Researcher: The target is a bacterial protein containing a SleB cell wall hydrolase domain. Its sequence: MMSFIEGVLWLTLNIYHEARSEPQIGKLAVAHVTLNRALEKNQSVEEVVTAPYQFSWTFTKNSYLPREPEAFKECFRTALKAMISPDFTNGATYYHRKDIHPAWADSLTYVAQWGDHKFYRR

The binder is a nanobody, starting as: QVQLVESGGGLVQAGGSLRLSCAASGFTGSITIMHWYRQAPGKEREWVAAIEAESGSAHYADSVKGRFTISRDNAKNTVYLQMNSLKPEDTAVYYCNVLIEYSLVNFGAYWGQGTQVTVSS

Predicted complex (target, then binder):
Amino acid sequence: MMSFIEGVLWLTLNIYHEARSEPQIGKLAVAHVTLNRALEKNQSVEEVVTAPYQFSWTFTKNSYLPREPEAFKECFRTALKAMISPDFTNGATYYHRKDIHPAWADSLTYVAQWGDHKFYRR
Amino acid sequence: QVQLVESGGGLVQAGGSLRLSCAASGFTGSITIMHWYRQAPGKEREWVAAIEAESGSAHYADSVKGRFTISRDNAKNTVYLQMNSLKPEDTAVYYCNVLIEYSLVNFGAYWGQGTQVTVSS
């Protein structure tokens, strides 16, 4: 059984680095994508977040240390909310910034835009 | 004990309007975000709209943008869904869901009982 605290911590870090400036619903949507990937792959949140090339911050940074403590606190609150709330994203497992058009989006089912990101499911 | 009571559902002809309400009571924490979901017969429950309590930001599923408006009454802990230009495909049981924060580490998510909306052609 995955530790609840470890799961919350890794989820918080992913929200922080991927979405810390997004509205609450956008942060929640990123959290649900992370949780949906964990369920789909039968992996822990840590395994999903740290998988190669899944989230650019884990690939491009030498330190995961948050530098904005109030933003981190909000991402922590968001992680806790996501773990107890229904998945409003309808099983989304992909997202991208609204102003880009990745090729993989053409083969997935669009779900919605929350904040500055568009979300997709298989 | 937290209670969410939806109301305002009913039978309406296509092109008509309804206003749903969800009144929340029985808690000491603060509502952080309120959602509306719906479930049509034989389908999975789907998200419809959300409003963030602090910012007032509203968000909508594409299928309802421009027709539905989510709003809240801060004094009454009540969220509303104004549904205009209703279509037969909007027929569903509508549920509210709220996230309540009691402390930094203590949250609750709660569902209402649902209210039926039926749109006849």
């Amino acid at each position: 059984m995955m530790s609840f605290i470890e799961g919350v911590l890794w989820l918080t870090l992913n929200i922080y680095h991927e979405a810390r400036s997004e509205p609450q619903i956008g942060k929640l949507a990123v959290a649900h994508v992370t949780l949906n990937r964990a369920l789909e792959k039968n992996q822990s949140v840590e395994e999903v977040v740290t998988a190669p090339y899944q989230f650019s911050w884990t690939f491009t940074k030498n330190s995961y240390l948050p530098r904005e403590p109030e933003a981190f606190k909000e991402c922590f609150r968001t992680a806790l909310k996501a773990m107890i709330s229904p998945d409003f994203t309808n099983g989304a497992t992909y997202y991208h910034r609204k102003d880009i058009h990745p090729a993989w989006a053409d083969s997935l089912t669009y779900v919605a835009q929350w904040g500055d990101h568009k979300f997709y499911r298989r | 004990q937290v209670q969410l009571v939806e109301s305002g559902g009913g039978l309406v002809q296509a092109g008509g309007s309804l206003r749903l309400s969800c009144a929340a009571s029985g808690f000491t924490g603060s509502i952080t975000i309120m959602h509306w979901y719906r479930q049509a017969p034989g389908k999975e429950r789907e998200w419809v709209a959300a409003i963030e309590a602090e910012s007032g930001s509203a968000h909508y599923a594409d299928s309802v943008k421009g027709r539905f408006t989510i709003s809240r009454d801060n004094a009454k802990n009540t969220v509303y869904l104004q549904m205009n230009s209703l279509k037969p495909e909007d027929t569903a049981v509508y549920y509210c869901n709220v996230l309540i924060e009691y402390s930094l580490v203590n949250f609750g998510a709660y569902w209402g009982q649902g209210t039926q909306v039926t749109v006849s052609s």

Where does it sit?

Modeller: Against target helices bearing I25, R77, L80, K81 and I84, a loop with P86 and F88, and a strand with W114. All structures and outcomes here are computed, not measured. Numbering is sequential along each chain, without an antibody scheme.

Researcher: Binder F107, in CDR3, rests against target R77, L80 and K81. Explain what the replacement F107V does to binding.

Modeller: It leaves predicted binding about unchanged, so the start remains the running best. Valine trades target R77 for I84, and binder T32 gains hydrogen bonds to target Q24 and K81. Such adjustments may offset the smaller hydrophobic side chain.

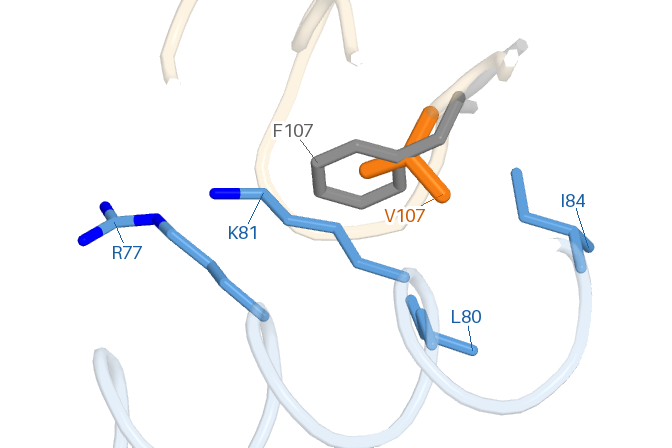
F107V beside target R77, L80, K81 and I84, with the old side chain gray, the new one orange and target residues blue. Only one of the repeated predictions is pictured each time, with dashes for its possible hydrogen bonds; the text follows the consensus of the predictions, so the two can differ.

Researcher: Binder H35, in CDR1, touches target F88. Claim: the H35Y variant and the running best bind about equally. True or false?

Modeller: False; it is predicted to bind worse and is dropped. Tyrosine still meets F88, but binder W47 loses target I25, and binder E52 loses its hydrogen bond to the backbone of target Q24. The larger ring may nudge its neighbours out of place.

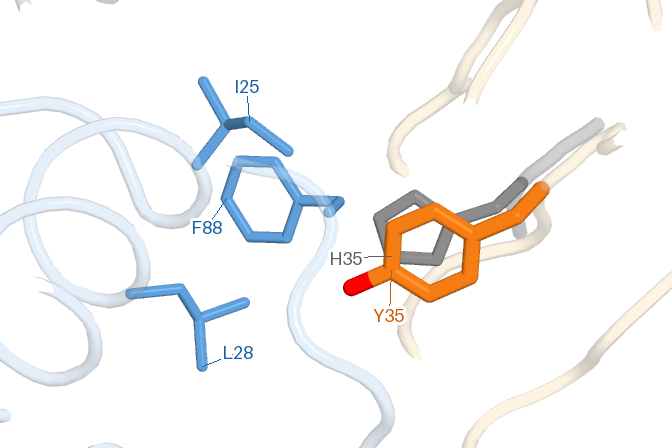
H35Y with target I25, L28 and F88.

Researcher: In CDR3, N97 contacts target P86, and A109 target I84. Is N97S+A109G a poorer binder than the running best?

Modeller: Yes, far poorer in the prediction, with no reliable placement on the target. Shortening both side chains may remove packing, and glycine may loosen the loop, but their effects cannot be separated.

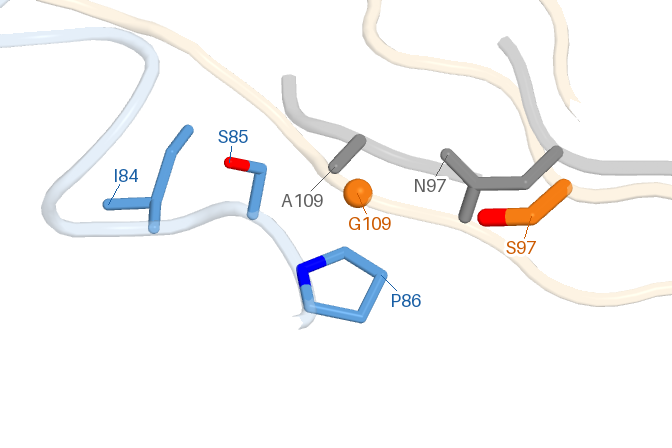
N97S+A109G with target I84, S85 and P86.

Researcher: CDR3's L104 lies against target K73 and R77, and its A109 against target I84. Is it true that L104F+A109S would leave binding unaffected?

Modeller: No, predicted binding rises, and this becomes the running best. F104 keeps both partners and adds a backbone hydrogen bond to R77, while S109 reaches target S85 as well as I84. The ring may suit the long carbon stems of lysine and arginine, though neither replacement can take sole credit.

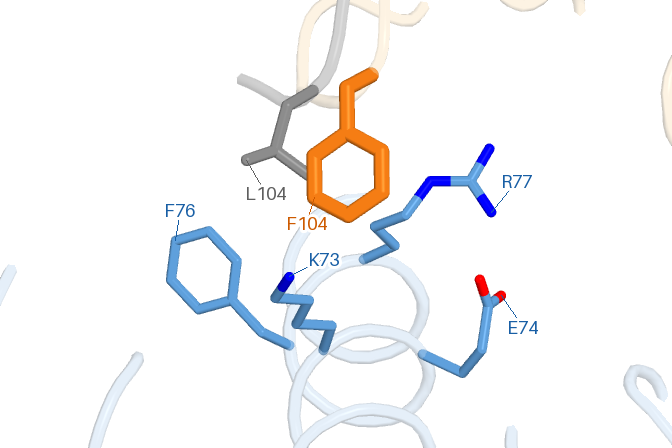
L104F with target K73, E74, F76 and R77.

Researcher: E52, in CDR2, touches target Q24 and I25 and hydrogen-bonds to the latter's backbone. What verdict would you give E52N?

Modeller: Unfavourable; modelled binding goes down sharply. Asparagine only grazes Q24, probably being too short to reach the backbone as glutamate does.

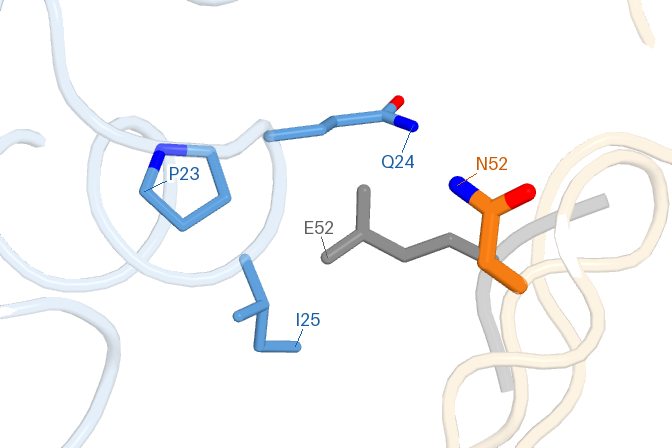
E52N with target P23, Q24 and I25.

Researcher: Binder F107 covers target R77, L80 and K81, while binder S109 meets target I84 and S85. Explain what F107L+S109G does.

Modeller: It greatly impairs predicted binding, and no dependable complex emerges. Since valine is tolerated at 107, I suspect glycine's flexibility, although this step does not isolate it.

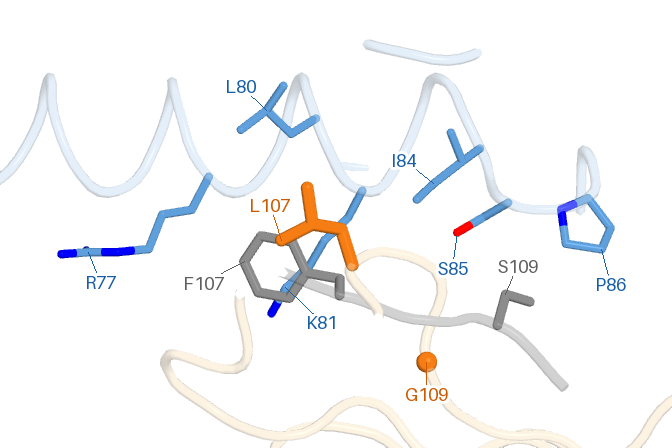
F107L+S109G with target R77, L80, K81, I84 and S85.

Researcher: CDR2's A50 just brushes target I25, and binder S109 contacts target I84 and S85. Claim: A50P+S109A binds about as well as the running best. True or false?

Modeller: False; it is predicted to bind far worse, with its position unresolved. The starting design accommodates alanine at 109, so proline distorting the backbone is the likelier, though unproven, cause.

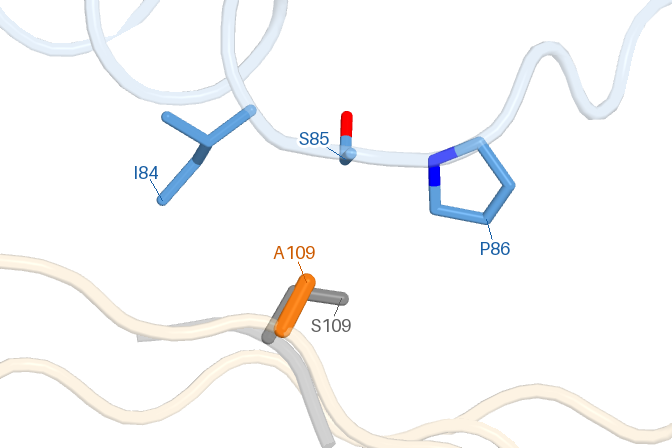
S109A with target I84, S85 and P86.

Researcher: CDR2's H59 touches target I25, and binder F107 sits on target R77, L80 and K81. Is H59E+F107W a poorer binder than the running best?

Modeller: Yes, it is expected to be much poorer, and it has no trustworthy bound arrangement. A charge beside hydrophobic I25, an oversized ring at 107, or both could be responsible.

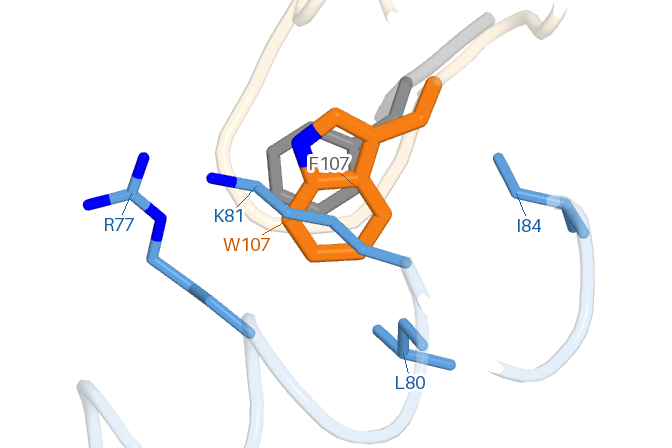
F107W with target R77, L80, K81 and I84.

Researcher: CDR3's E101 forms a salt bridge with target R77. Binder F104 contacts target K73 and R77, its backbone hydrogen-bonding to the latter. Would E101Y+F104G leave binding unaffected?

Modeller: No, computed binding drops steeply, leaving no credible contacts to inspect. Removing both the charge and the ring plausibly undoes the hold around R77, in unknown shares.

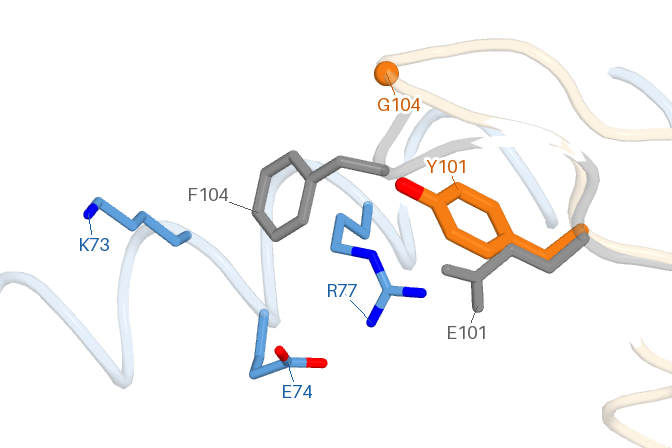
E101Y+F104G laid onto the earlier design's pose, with target K73, E74 and R77.

Researcher: What verdict would you give F107D, replacing the binder ring that lies on target R77, L80 and K81?

Modeller: Unfavourable; predicted binding falls a long way, and the nanobody cannot be placed with confidence. Despite the positive charges nearby, this spot seems to present leucine and the nonpolar stems of arginine and lysine, where burying aspartate would be costly.

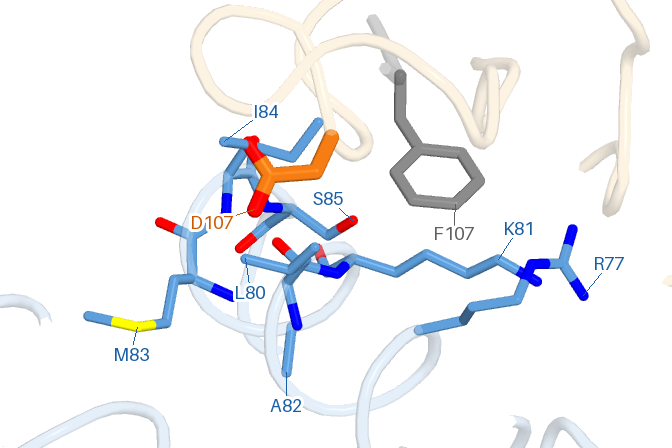
F107D laid onto the earlier design's pose, with target R77, L80, K81 and I84.

Researcher: T32, in CDR1, lightly brushes target Q24 and K81. Explain what T32I does.

Modeller: It enhances predicted binding and joins L104F+A109S in the running best. Isoleucine still only skims those residues. Elsewhere, binder W47 gains a backbone hydrogen bond to target N90 and binder D62 meets target Y110, while binder E52 loses target Q24 and its hydrogen bond to target I25. The nanobody may settle differently, but the local contacts do not explain the gain.

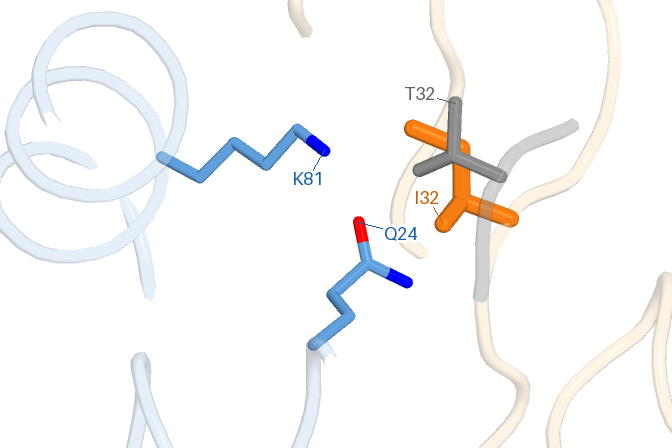
T32I with target Q24 and K81.

Researcher: CDR3's V105 nestles against target F76 and L80. Claim: the V105I variant and the running best bind about equally. True or false?

Modeller: True, about equally as modelled, so valine stays. Isoleucine touches the same hydrophobic pair, and its extra carbon apparently adds little.

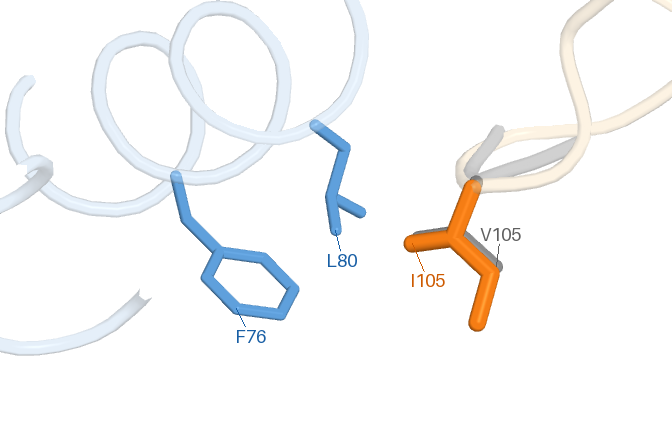
V105I with target F76 and L80.

Researcher: CDR1's I33 makes only glancing contact with target Q24, I25 and L28. Is I33R a poorer binder than the running best?

Modeller: Yes, by a wide predicted margin. Arginine grazes target L28 and S85. Binder Y37 gains hydrogen bonds to the target backbone at P86 and D87 but leaves F88, and binder E52 leaves target I25. A long, charged side chain probably fits poorly here and displaces nearby packing.

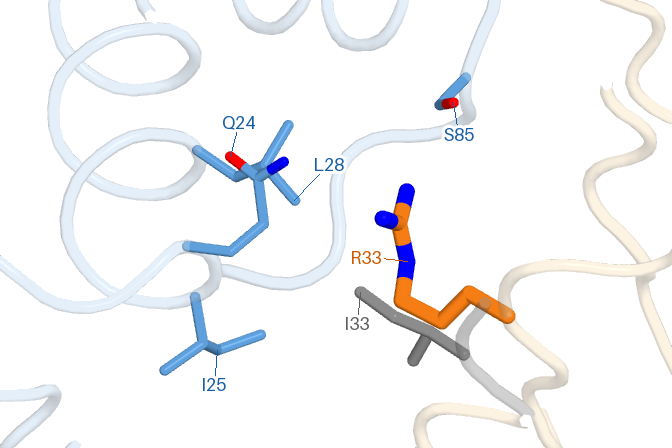
I33R with target Q24, I25, L28 and S85.

Researcher: With binder I33 skimming target Q24, I25 and L28, and binder F107 against target R77, L80 and K81, is it true that I33L+F107A would leave binding unaffected?

Modeller: No, it is predicted to drop heavily. L33 scarcely reaches target I25 and L28, and A107 only brushes K81 and I84. Binder F104 loses its hydrogen bond to target R77, though binder E101 gains a salt bridge to target K81. Alanine may be too small to fill the space, but leucine could contribute too.

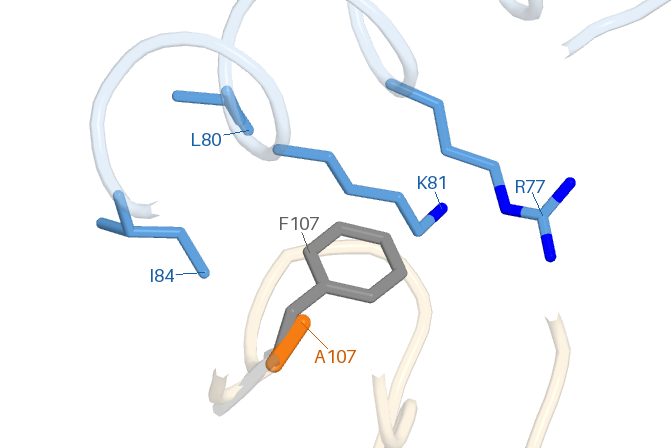
F107A with target R77, L80, K81 and I84.

Researcher: Neither S55 in CDR2 nor Y102 in CDR3 has a lasting target contact. What is your verdict on S55T+Y102F?

Modeller: Neutral; computed binding is flat, and neither is kept. The new side chains do not engage the target either, which likely explains it.

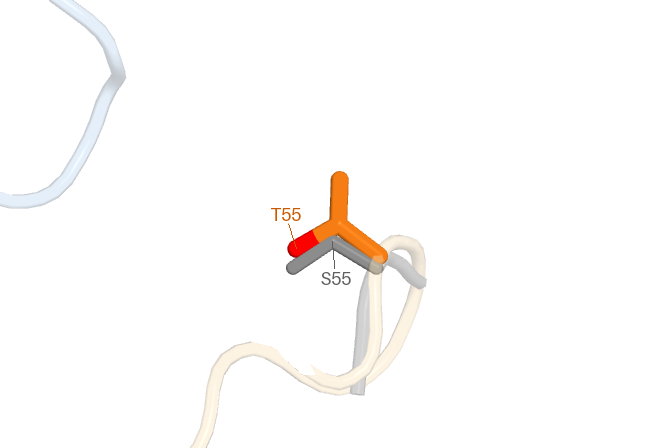
S55T, with no target residue close enough to draw.

Researcher: Explain what S55T does alone, at that binder position clear of the target.

Modeller: It leaves expected binding essentially unchanged, so serine stays. Threonine also finds no steady partner, and its added methyl presumably has nothing to rest on.

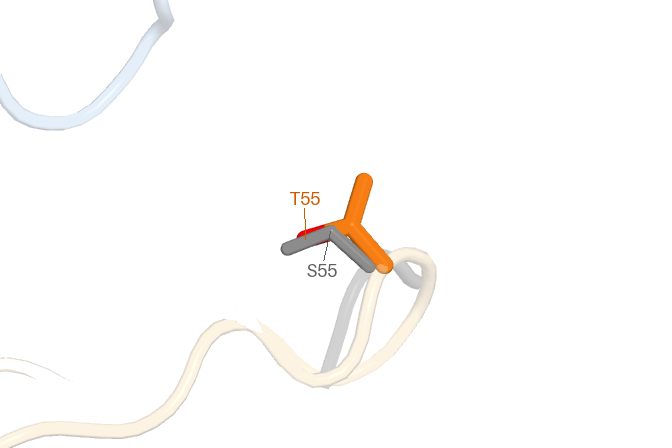
S55T alone, with no target residue near enough to show.

Researcher: Binder Y102 has no steady partner, while binder V105 meets target F76 and L80. Claim: Y102F+V105I and the running best bind about equally. True or false?

Modeller: True in the prediction, and the running best stands. F102 stays uninvolved, and I105 retains L80 but not F76, suggesting some latitude in how this patch is covered.

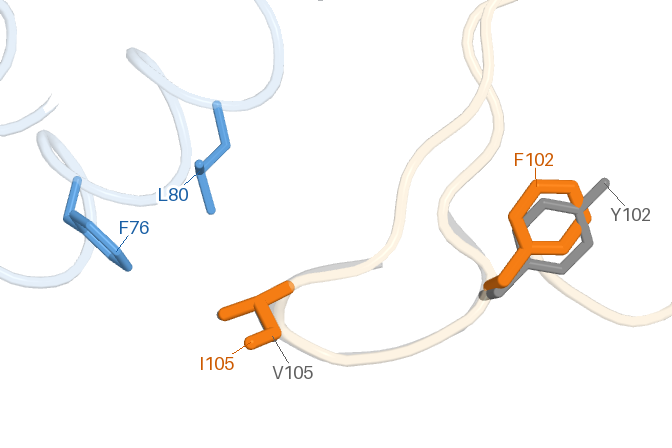
Y102F+V105I with target F76 and L80.

Researcher: Which design is best overall?

Modeller: The one carrying T32I+L104F+A109S, predicted to bind far better than the start, with a confidently modelled interface. Its sequence: QVQLVESGGGLVQAGGSLRLSCAASGFTGSIIIMHWYRQAPGKEREWVAAIEAESGSAHYADSVKGRFTISRDNAKNTVYLQMNSLKPEDTAVYYCNVLIEYSFVNFGSYWGQGTQVTVSS

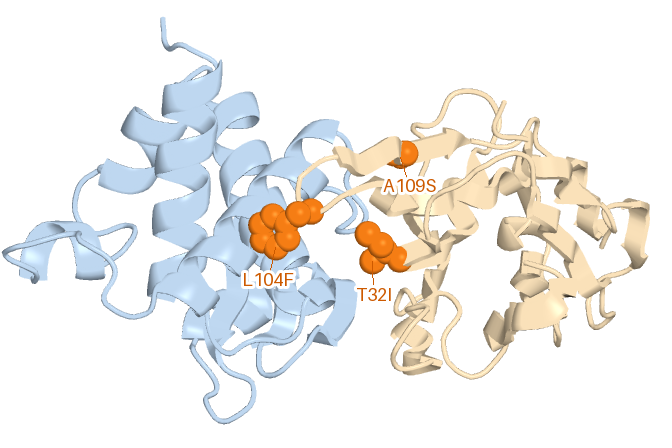
The whole final complex, with the target pale blue, the binder pale orange and side chains that differ from the start as orange spheres.

Researcher: What does this target want from a binder?

Modeller: The predictions favour a largely hydrophobic CDR3 along the target's K73 to I84 stretch. On the binder, that means phenylalanine or valine at 107, valine or isoleucine at 105, and F104 together with S109, while E101 pairs with target R77. Binder H35, Y37, W47, N97 and W111 cover target P86, F88 and W114, and binder E52 and H59 meet target I25. Isoleucine is favoured at binder position 32, for unclear reasons, and conservative replacements at 55 and 102 matter little.

They argue against aspartate at binder position 107, arginine at 33, asparagine at 52 and tyrosine at 35. Glycine at 104 or 109 and proline at 50 also look risky, though those appear only alongside other replacements.